# Designing an antibody Fv against a DUF3006 protein

The target is a DUF3006 domain-containing protein from Methanobacteriaceae.

Target sequence: MIIDHDSEIIYASSIGVGGDEEEIRLILFNKRLISNEEGMEIINESDTQIIINKSTARKLKELLTQQLNE

Starting Fv, numbered sequentially along each chain: VH: EVQLQQSGPGLVKPSQTLSLTCAISGDSITNSLAYWNWIRQSPSRGLEWLGRTYYLKTWRNDYAVSVKSRITINPDTSKNQFSLQLNSVTPEDTAVYYCARRALLMHGFIFRYAFDVWGQGTMVTVSS VL: QAVVTQPASVSGSPGQSITISCTGTSSDGGGLGSVSWYQQHPGKAPKLIIYETSQRLSGISYRFSGSKSGNTASLTISGLQAEDEANYYCSSNASPRSFGGGTKVTVL

In silico complex, binder last:
Amino acid sequence: MIIDHDSEIIYASSIGVGGDEEEIRLILFNKRLISNEEGMEIINESDTQIIINKSTARKLKELLTQQLNE
Amino acid sequence: EVQLQQSGPGLVKPSQTLSLTCAISGDSITNSLAYWNWIRQSPSRGLEWLGRTYYLKTWRNDYAVSVKSRITINPDTSKNQFSLQLNSVTPEDTAVYYCARRALLMHGFIFRYAFDVWGQGTMVTVSS
Amino acid sequence: QAVVTQPASVSGSPGQSITISCTGTSSDGGGLGSVSWYQQHPGKAPKLIIYETSQRLSGISYRFSGSKSGNTASLTISGLQAEDEANYYCSSNASPRSFGGGTKVTVL
């Protein structure tokens, strides 16, 4: 198992989860301040989606449970 | 507003190829949140999913097992359209054919697919 | 894979409430998952009215509500009106390429 030293770093303040039986999507959000007709507004904006299958999603669930001591 | 407009002939002879086109307005055929589908409806089979095309870094297709040997769905990015070709038709292929967008719809941070936009439908009769 | 089952027909009088069921029949132990509901008037394309079991699309009357309990989702139409006469189909995220058989709603 190798992790490249020049790996891309992606921050996410929140993660949306969706999909169906055939795919799971993790949609990575960060907050952005925008100007509109009603004034200034903070929105959640995403430019990154991660697509995993159900088997990988189950393994992720297990690993997150372990990391969070649950 | 997203709209789907269908075109193509409504009468096809047995053993010939059924060919329909779906034009997309208000969205891009390369939208990563969307799948572009063909679905047909008949009294005997109800609503029957046939296949889809979609763009996730590359063009991809999935087809229903029941028609996989006879179906082709092609995107056309320059026209923002996608087509259906169904070869070697029989009278059992007589149905109303719909194109439909299946899109990720948001509720909070939960995203679910639904067929949120449908074309007007094309009645296709396969008869001598 | 979850196969969904709907009653063939449901009828009600104007002003009444009716409920249409969508029941999962999976033999592999999968749940029903979240459900979407489609309305289809004669000669028209299906129209999405509810997704994520209970979320109405913008512009859909509050008379339409969705819920789920166990392996059964329900579409409820309150204040039944003549324009509600249509076929209604459900689809489950657990079986993303299929639709229920449809329920014909008749307004008496």
């Amino acid at each position: 198992m190798i992790i490249d030293h020049d790996s891309e770093i992606i921050y996410a303040s929140s993660i949306g989860v969706g999909g169906d039986e055939e795919e799971i999507r993790l949609i990575l959000f960060n907050k952005r301040l925008i100007s509109n007709e009603e004034g200034m507004e903070i929105i959640n904006e995403s430019d990154t989606q991660i697509i995993i299958n159900k088997s990988t999603a189950r393994k992720l669930k297990e690993l997150l449970t372990q990391q969070l001591n649950e | 507003e997203v709209q789907l407009q269908q075109s193509g002939p409504g009468l096809v002879k047995p053993s010939q190829t059924l060919s329909l086109t779906c034009a997309i307005s208000g969205d891009s055929i390369t939208n990563s949140l969307a799948y572009w589908n063909w679905i047909r409806q008949s009294p005997s089979r109800g609503l029957e999913w046939l296949g889809r095309t979609y763009y996730l870094k590359t063009w991809r297709n999935d087809y229903a097992v029941s028609v996989k040997s006879r179906i082709t769905i092609n995107p056309d990015t320059s026209k923002n359209q996608f087509s259906l070709q169904l070869n070697s038709v029989t009278p059992e292929d007589t149905a109303v054919y719909y194109c439909a967008r299946r899109a990720l719809l948001m509720h909070g941070f939960i995203f679910r697919y639904a067929f949120d936009v449908w074309g007007q439908g094309t009645m296709v009769t396969v008869s001598s | 894979q979850a196969v969904v089952t709907q009653p063939a027909s449901v009828s009600g009088s104007p002003g009444q409430s009716i409920t249409i069921s969508c029941t999962g029949t999976s033999s592999d132990g999968g749940g029903l998952g979240s459900v979407s509901w489609y309305q289809q008037h004669p000669g028209k394309a299906p129209k999405l009215i509810i997704y994520e079991t209970s979320q109405r699309l913008s512009g859909i009357s509050y008379r339409f509500s969705g819920s789920k309990s166990g392996n059964t989702a329900s579409l409820t139409i309150s204040g039944l009106q003549a324009e509600d006469e249509a076929n209604y189909y459900c689809s489950s995220n657990a079986s993303p390429r299929s639709f229920g058989g449809g329920t014909k709603v008749t307004v008496l």

All structures here, and all verdicts on whether a replacement helps, harms or preserves binding, come from computation rather than measurement.

## CDR-H3 and the target's strands

The first candidate combines VH Arg52→Lys, Arg102→Leu, Leu104→Ser and Phe111→Tyr, which are predicted to make binding far weaker. In the starting design, the VH arginines form salt bridges with target Glu22 and Asp20, and VH Leu104 lies against target Arg25. VH Phe111 covers target Gly16, Val17, Ile27 and Phe29, while its backbone hydrogen-bonds to Val17 and Gly19. The candidate cannot be placed reliably on the target, so its contacts offer no explanation. The starting Fv remains the working design.

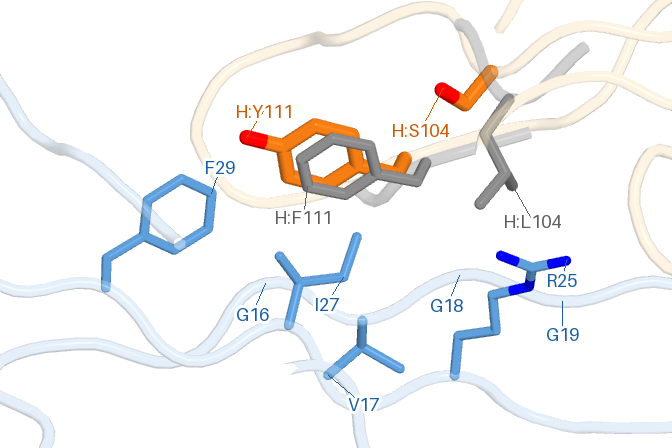
VH Phe111→Tyr and Leu104→Ser near target Arg25, Ile27 and Phe29, with old side chains gray, new ones orange and target residues blue. In every panel, a dashed line is a polar contact in that particular model; only those that persist from model to model count as bonds in the text.

In the presence of VH Phe109→Asp and Phe111→Tyr, predicted binding appears diminished. VH Phe109 rests on target Ser14, Gly16 and Phe29, whereas aspartate keeps only the backbone hydrogen bond to Val17. VH Tyr111 retains most of the old contacts but no longer packs against target Val17. Glycine leaves a flat patch on a strand that a ring can cover, so trading a ring for a short, charged group plausibly costs binding.

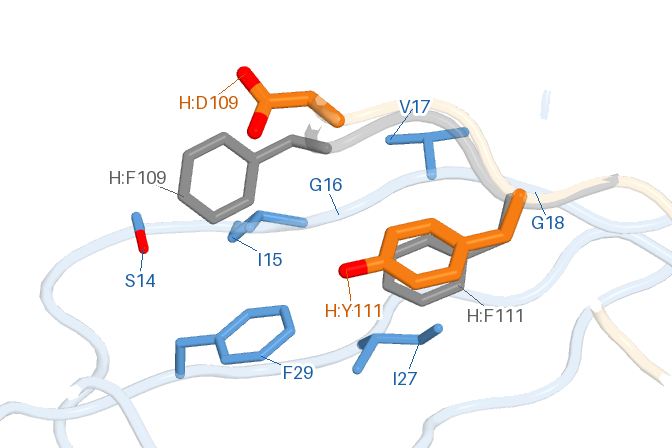
VH Phe109→Asp and Phe111→Tyr beside target Ser14, Gly16, Val17 and Phe29.

VH Phe109→Trp with Tyr113→Phe improves predicted binding. The tryptophan keeps the old contacts and extends to target Asn44. VH Phe113 gives up the tyrosine's hydrogen bonds to target Glu23 and Arg25 and its contact with Asp20, and lies against Gly19, Glu23 and Arg25. VH Leu104 also eases away from target Arg25. The broader ring at VH 109 is a likely source of the gain, though the replacements are not tested separately. This becomes the working design.

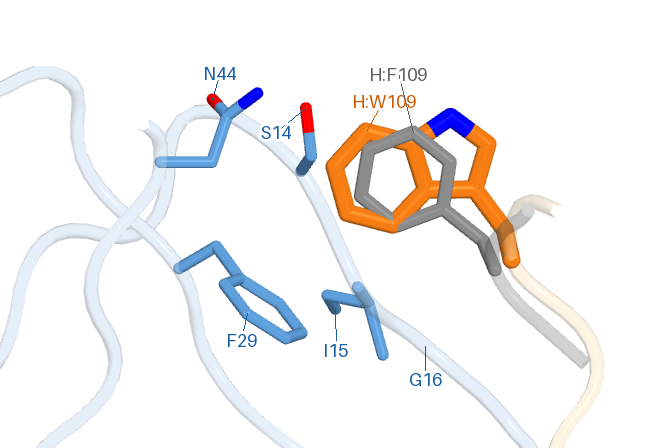
VH Phe109→Trp with target Ser14, Gly16, Phe29 and Asn44.

## Where the strands meet the acidic loop

Here VH Arg102→Ser, Phe111→Val and Arg112→Ser, with VL Pro96→Met, lower predicted binding. VH Val111 still reaches target Val17 and Ile27 and adds Gly18, but loses Gly16, Phe29 and the backbone bond to Gly19. VH Ser102 gives up the salt bridge to target Asp20, which VH Arg52 takes over, and VH 112 is marginal either way. VL Met96 exchanges packing on target Asp20 and Glu22 for a backbone hydrogen bond to Glu21. Thinner coverage of the strands may explain the decline.

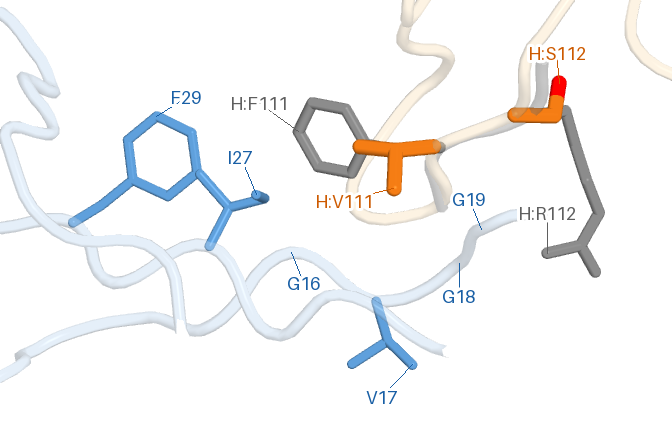
VH Phe111→Val and Arg112→Ser near target Val17, Gly18, Gly19 and Ile27.

VH Leu33→Phe, Tyr35→His, Leu104→Tyr and Phe113→Tyr are expected to make binding weaker. Some contacts grow: VH Phe33 meets target Ile27 and Gln49, and VH Tyr104 meets Gly18 and Arg25 and hydrogen-bonds to the Gly19 backbone. VH Tyr113 trades its packing for a hydrogen bond to target Arg25. However, the shorter VH His35 loses the hydrogen bonds to target Glu23 and Arg25, and VH Phe111 loses its backbone bond to Gly19. The added bulk may displace better interactions than it creates.

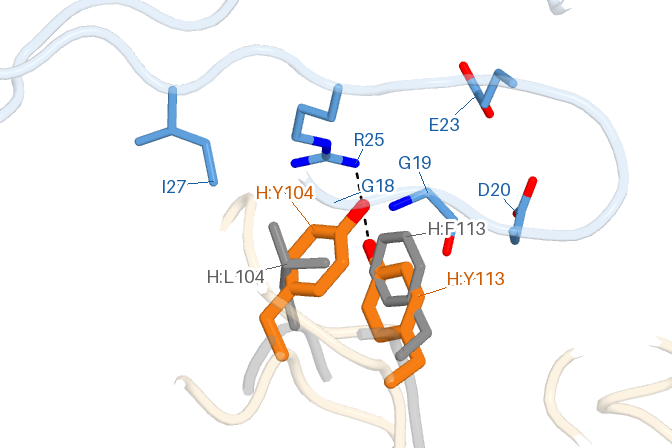
VH Phe113→Tyr and Leu104→Tyr near target Gly18, Gly19, Glu23 and Arg25.

With VH Arg102→Asn, Arg112→Pro and Phe113→Leu and VL Pro96→Trp present, modelled binding appears essentially unaffected. VH Asn102 and Pro112 make no lasting contact, but VH Arg52 again picks up target Asp20. VH Leu113 shifts from target Glu23 and Arg25 toward Asp20 while keeping Gly19, and VL Trp96 keeps Asp20 but loses Glu22. This acidic loop seems to accept several arrangements of partners. The working design is unchanged.

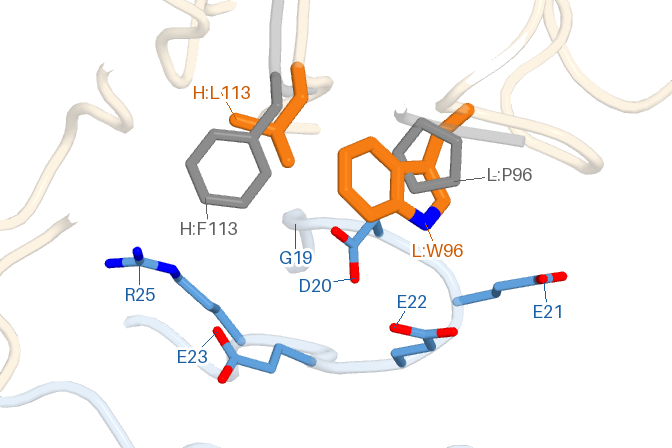
VH Phe113→Leu and VL Pro96→Trp along target Gly19, Asp20, Glu21 and Glu22.

VH Leu104→Ser with Phe111→Asn weakens predicted binding. The leucine only grazes the target, and serine makes no lasting contact. VH Asn111 hydrogen-bonds to the backbone of target Val17 and Gly19 and touches Gly18 and Ile27, but leaves Gly16 and Phe29. A small amide is probably a poor substitute for a ring on this nonpolar patch, even when it finds hydrogen bonds.

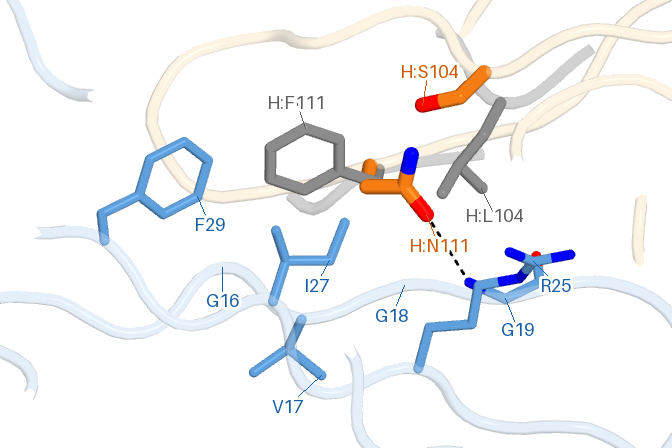
VH Phe111→Asn and Leu104→Ser near target Val17, Gly19, Ile27 and Phe29.

## CDR-H1 and CDR-H3 across the strands

Here VH Ser32→His, Leu33→Ser, Arg102→Asn and Trp109→Phe lower computed binding. VH His32 keeps the backbone hydrogen bond to target Arg25 but loses the bond to Gln49, which VH Ser33 now supplies. VH Asn102 drops the salt bridge to target Asp20, and VH Phe109 falls short of Asn44. Since the same asparagine is tolerated in an earlier candidate, the smaller ring or the CDR-H1 changes are likelier causes.

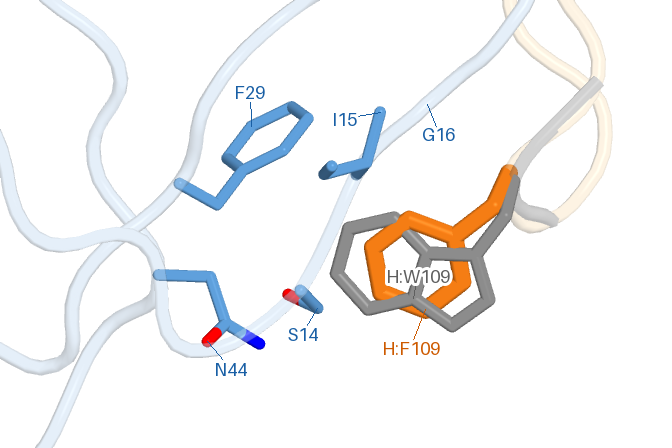
VH Trp109→Phe with target Ser14, Gly16, Phe29 and Asn44.

VH Leu33→Phe, Leu104→Phe and Phe111→Arg, together with VL Arg97→Thr, are predicted to make binding much weaker. Rings replace leucines that only skim the target, and VL 97 loses the charge that pairs with target Glu22. No dependable pose emerges, so the cause is uncertain, although a charged arginine at VH 111 would be an awkward partner for target Ile27 and Phe29.

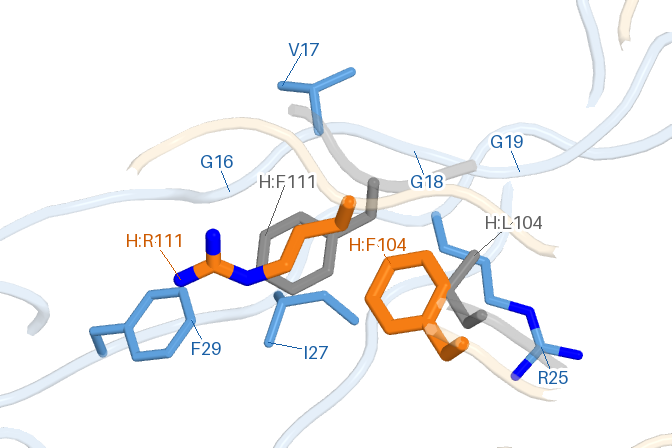
VH Phe111→Arg and Leu104→Phe near target Arg25, Ile27 and Phe29.

## CDR-L3 and the acidic loop

In the presence of VH Arg102→Leu and Met106→Arg and VL Asn93→Tyr and Ala94→Lys, predicted binding appears enhanced. VL Tyr93 lies against target Asp20, as the asparagine does, and the backbone hydrogen bond to Glu21 passes from VL 93 to VL 94. The lysine also packs along target Glu21, which alanine scarcely reaches. Neither new VH residue holds a contact, so the VH 102 salt bridge to target Asp20 is lost, while VH Leu104 returns to Arg25. A closer fit and more positive charge near the acidic loop may help, but no replacement can be credited alone. All four enter the working design.

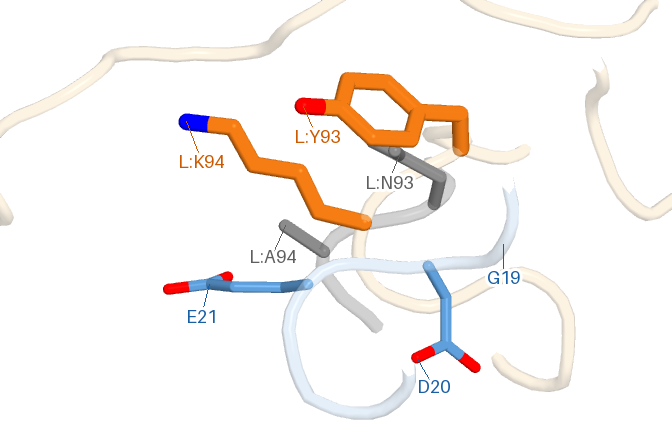
VL Asn93→Tyr and Ala94→Lys beside target Gly19, Asp20 and Glu21.

VH His107→Tyr and Trp109→Phe, with VL Tyr93→Asn and Lys94→Asn, weaken modelled binding. VH 107 makes no lasting contact in either form, and VH Phe109 again loses target Asn44. VL Asn93 only brushes target Asp20, while VL Asn94 keeps the backbone bond to Glu21 without packing against it. Smaller side chains in both regions seem to leave the interface looser.

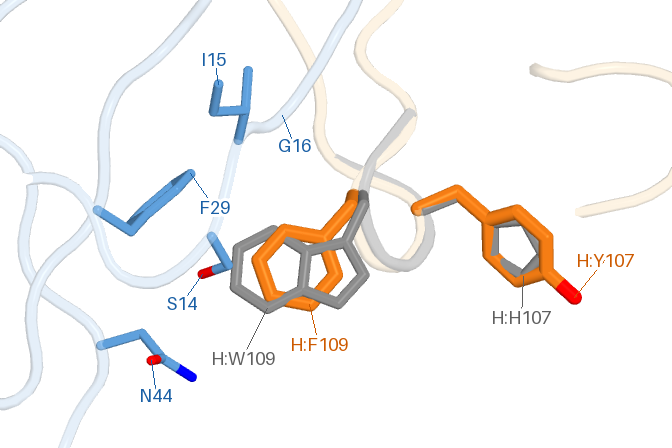
VH Trp109→Phe and His107→Tyr near target Ser14, Phe29 and Asn44.

Here VH Phe111→His and Phe113→Leu, with VL Tyr93→Arg and Lys94→Arg, sharply lower predicted binding. VH His111 preserves the phenylalanine's contacts, and VH Leu113 keeps target Gly19 and adds Asp20. VL Arg93 loses the packing on target Asp20, while VL Arg94 gains a salt bridge to Glu21 but loses the backbone bond. These shifts do not readily explain so large a drop. Histidine may be too polar for its site, and extra positive charge evidently does not guarantee a gain.

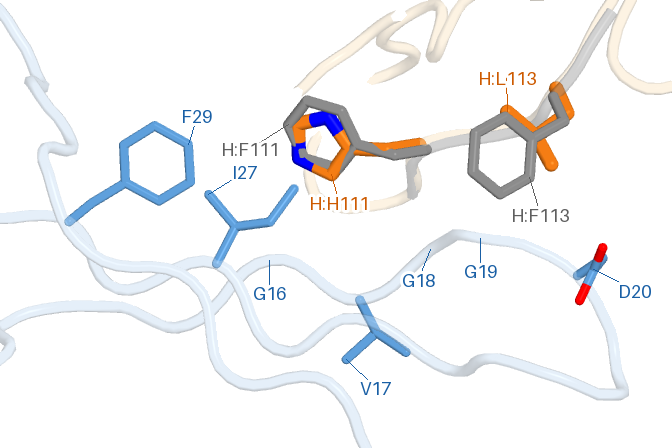
VH Phe111→His and Phe113→Leu near target Gly19, Asp20, Ile27 and Phe29.

## The heavy chain around Gly19 and Arg25 of the target

VH Arg52→Tyr and Phe113→Asn are expected to make binding weaker. VH Arg52 by now only grazes target Glu23, and tyrosine makes no lasting contact. VH Asn113 loses the ring's packing on target Gly19. VL Tyr93 also comes off target Asp20, and VL Lys94 loses its backbone bond to Glu21, suggesting that a nonpolar side chain at VH 113 helps seat the loop against CDR-L3.

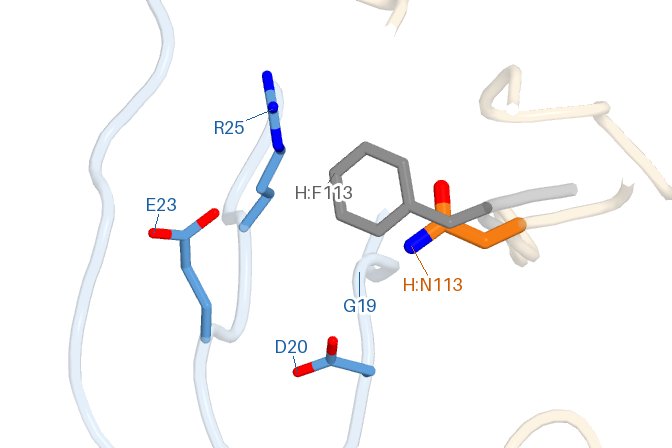
VH Phe113→Asn with target Gly19, Asp20, Glu23 and Arg25.

With VH Ser32→Lys, Tyr35→Trp and Phe111→Tyr and VL Tyr93→Thr in place, computed binding appears greatly diminished. VH Lys32 loses the hydrogen bond to target Gln49, and VH Trp35 merely rests on Glu23, without the hydroxyl that bonds to Glu23 and Arg25. VL Thr93 leaves target Asp20 and takes the Glu21 backbone bond from VL Lys94. VH Tyr111 keeps the same contacts, so the lost polar bonds are the more visible explanation, though its added hydroxyl may also contribute.

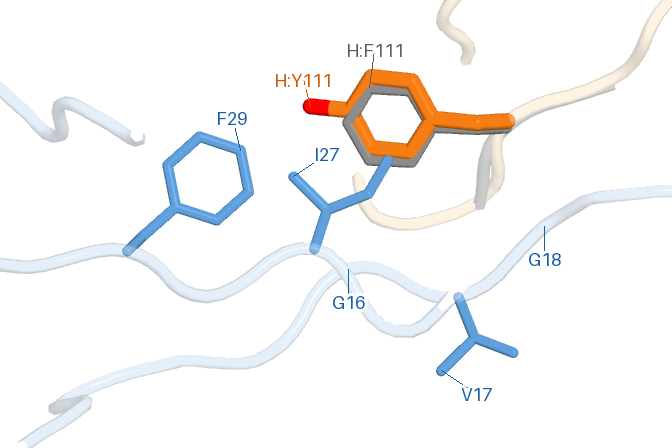
VH Phe111→Tyr with target Gly16, Val17, Ile27 and Phe29.

VH Leu104→Phe with VL Pro96→Ala weakens predicted binding. The phenylalanine keeps target Arg25 and adds Gly18 and Gly19, while the alanine loses Asp20. Elsewhere, VH Tyr35 loses its bond to target Glu23, VH Leu56 leaves Ile51, and VH Phe111 loses its backbone bond to Gly19. That last loss also accompanies tyrosine at VH 104, so a ring here may crowd its neighbours.

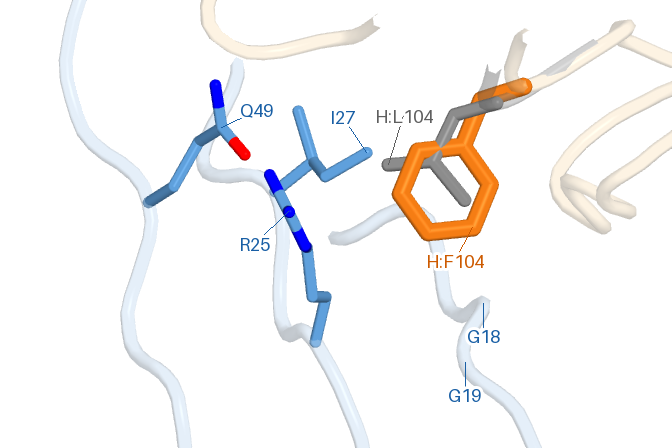
VH Leu104→Phe with target Gly18, Gly19 and Arg25.

Here VH Phe111→Met and Phe113→Asp lower modelled binding steeply. Methionine packs against target Val17, Ile27 and Phe29 but loses Gly16 and the backbone bond to Gly19. VH Asp113 brings a negative charge near target Asp20 and no longer rests on Gly19. CDR-L3 loosens just as it does with asparagine at VH 113. Charge repulsion and the loss of a flat ring could both contribute.

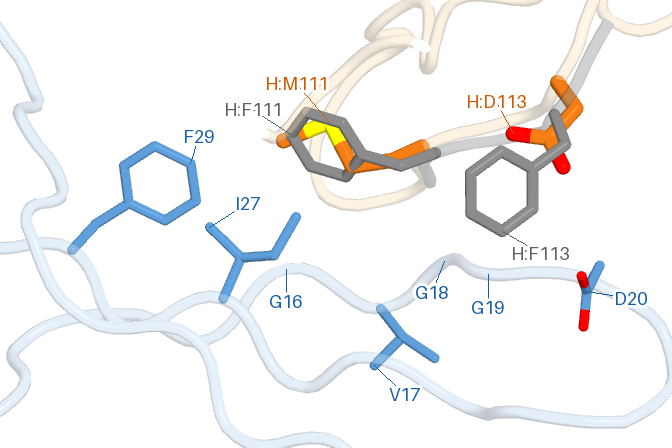
VH Phe111→Met and Phe113→Asp near target Gly16, Gly19, Asp20 and Phe29.

VH Ser32→Asn, Leu56→His, Leu104→Val and Arg112→Lys are predicted to make binding far weaker. VH Asn32 preserves the serine's hydrogen bonds, and VH Lys112 stays marginal. VH His56 exchanges packing on target Ile51 for a hydrogen bond to Arg25, while the shorter VH Val104 no longer reaches Arg25. VL Lys94 also stops packing on target Glu21. Lost nonpolar contact may matter, though it does not clearly account for the size of the drop.

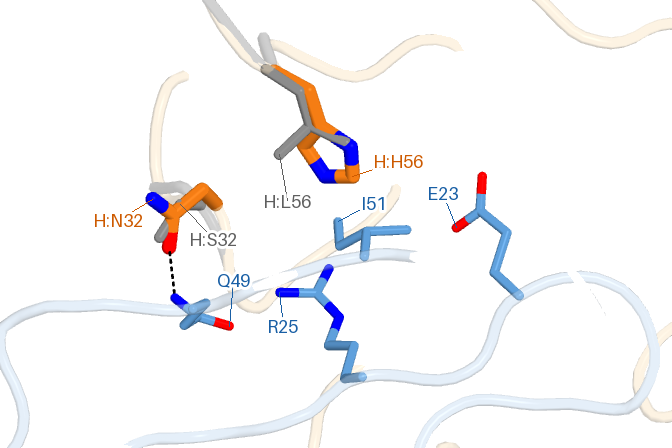
VH Ser32→Asn and Leu56→His near target Arg25, Gln49 and Ile51.

## The whole interface

The best design carries VH Arg102→Leu, Met106→Arg, Phe109→Trp and Tyr113→Phe, with VL Asn93→Tyr and Ala94→Lys. It is predicted to bind far better than the starting Fv, and its interface is modelled with confidence.

Final sequence: VH: EVQLQQSGPGLVKPSQTLSLTCAISGDSITNSLAYWNWIRQSPSRGLEWLGRTYYLKTWRNDYAVSVKSRITINPDTSKNQFSLQLNSVTPEDTAVYYCARLALLRHGWIFRFAFDVWGQGTMVTVSS VL: QAVVTQPASVSGSPGQSITISCTGTSSDGGGLGSVSWYQQHPGKAPKLIIYETSQRLSGISYRFSGSKSGNTASLTISGLQAEDEANYYCSSYKSPRSFGGGTKVTVL

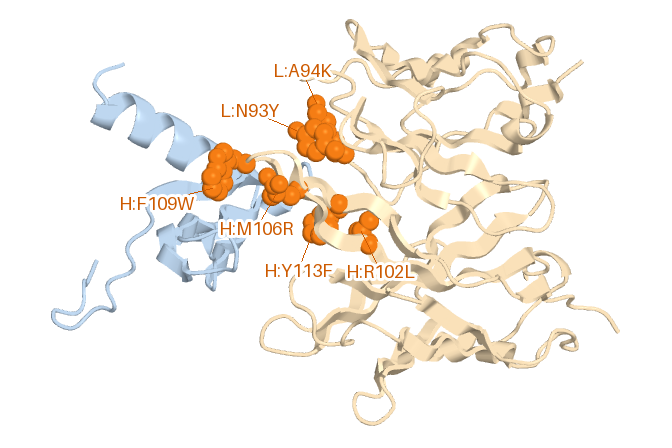
The final complex, with the target pale blue, the binder pale orange and side chains that differ from the start as orange spheres.

## What this target wants

The predictions favor a CDR-H3 that hydrogen-bonds through its backbone to target Val17 and Gly19 and lays aromatic rings over Gly16 and Phe29. Tryptophan at VH 109 extends that coverage to target Asn44, and phenylalanine at VH 111 includes Ile27. Every candidate that replaces VH Phe111 fares worse, although each also carries other replacements.

Around this core, the models favor a nonpolar residue at VH 113 against target Gly19, leucine at VH 104 against Arg25, and leucine at VH 56 against Ile51. VH Tyr35 supplies hydrogen bonds to target Glu23 and Arg25, and a compact polar residue at VH 32 reaches Gln49.

At the acidic loop, close fit seems to count for more than salt bridges. VL Tyr93 and Pro96 lie against target Asp20 and VL Lys94 follows Glu21, while VH Arg102 appears dispensable. VL Asp28 remains near the like-charged target Glu21, and no candidate tests it.

The predictions argue against small or charged residues at VH 109 and 111, polar or acidic ones at VH 113, rings or shortened side chains at VH 104, and loss of the VH Tyr35 hydroxyl.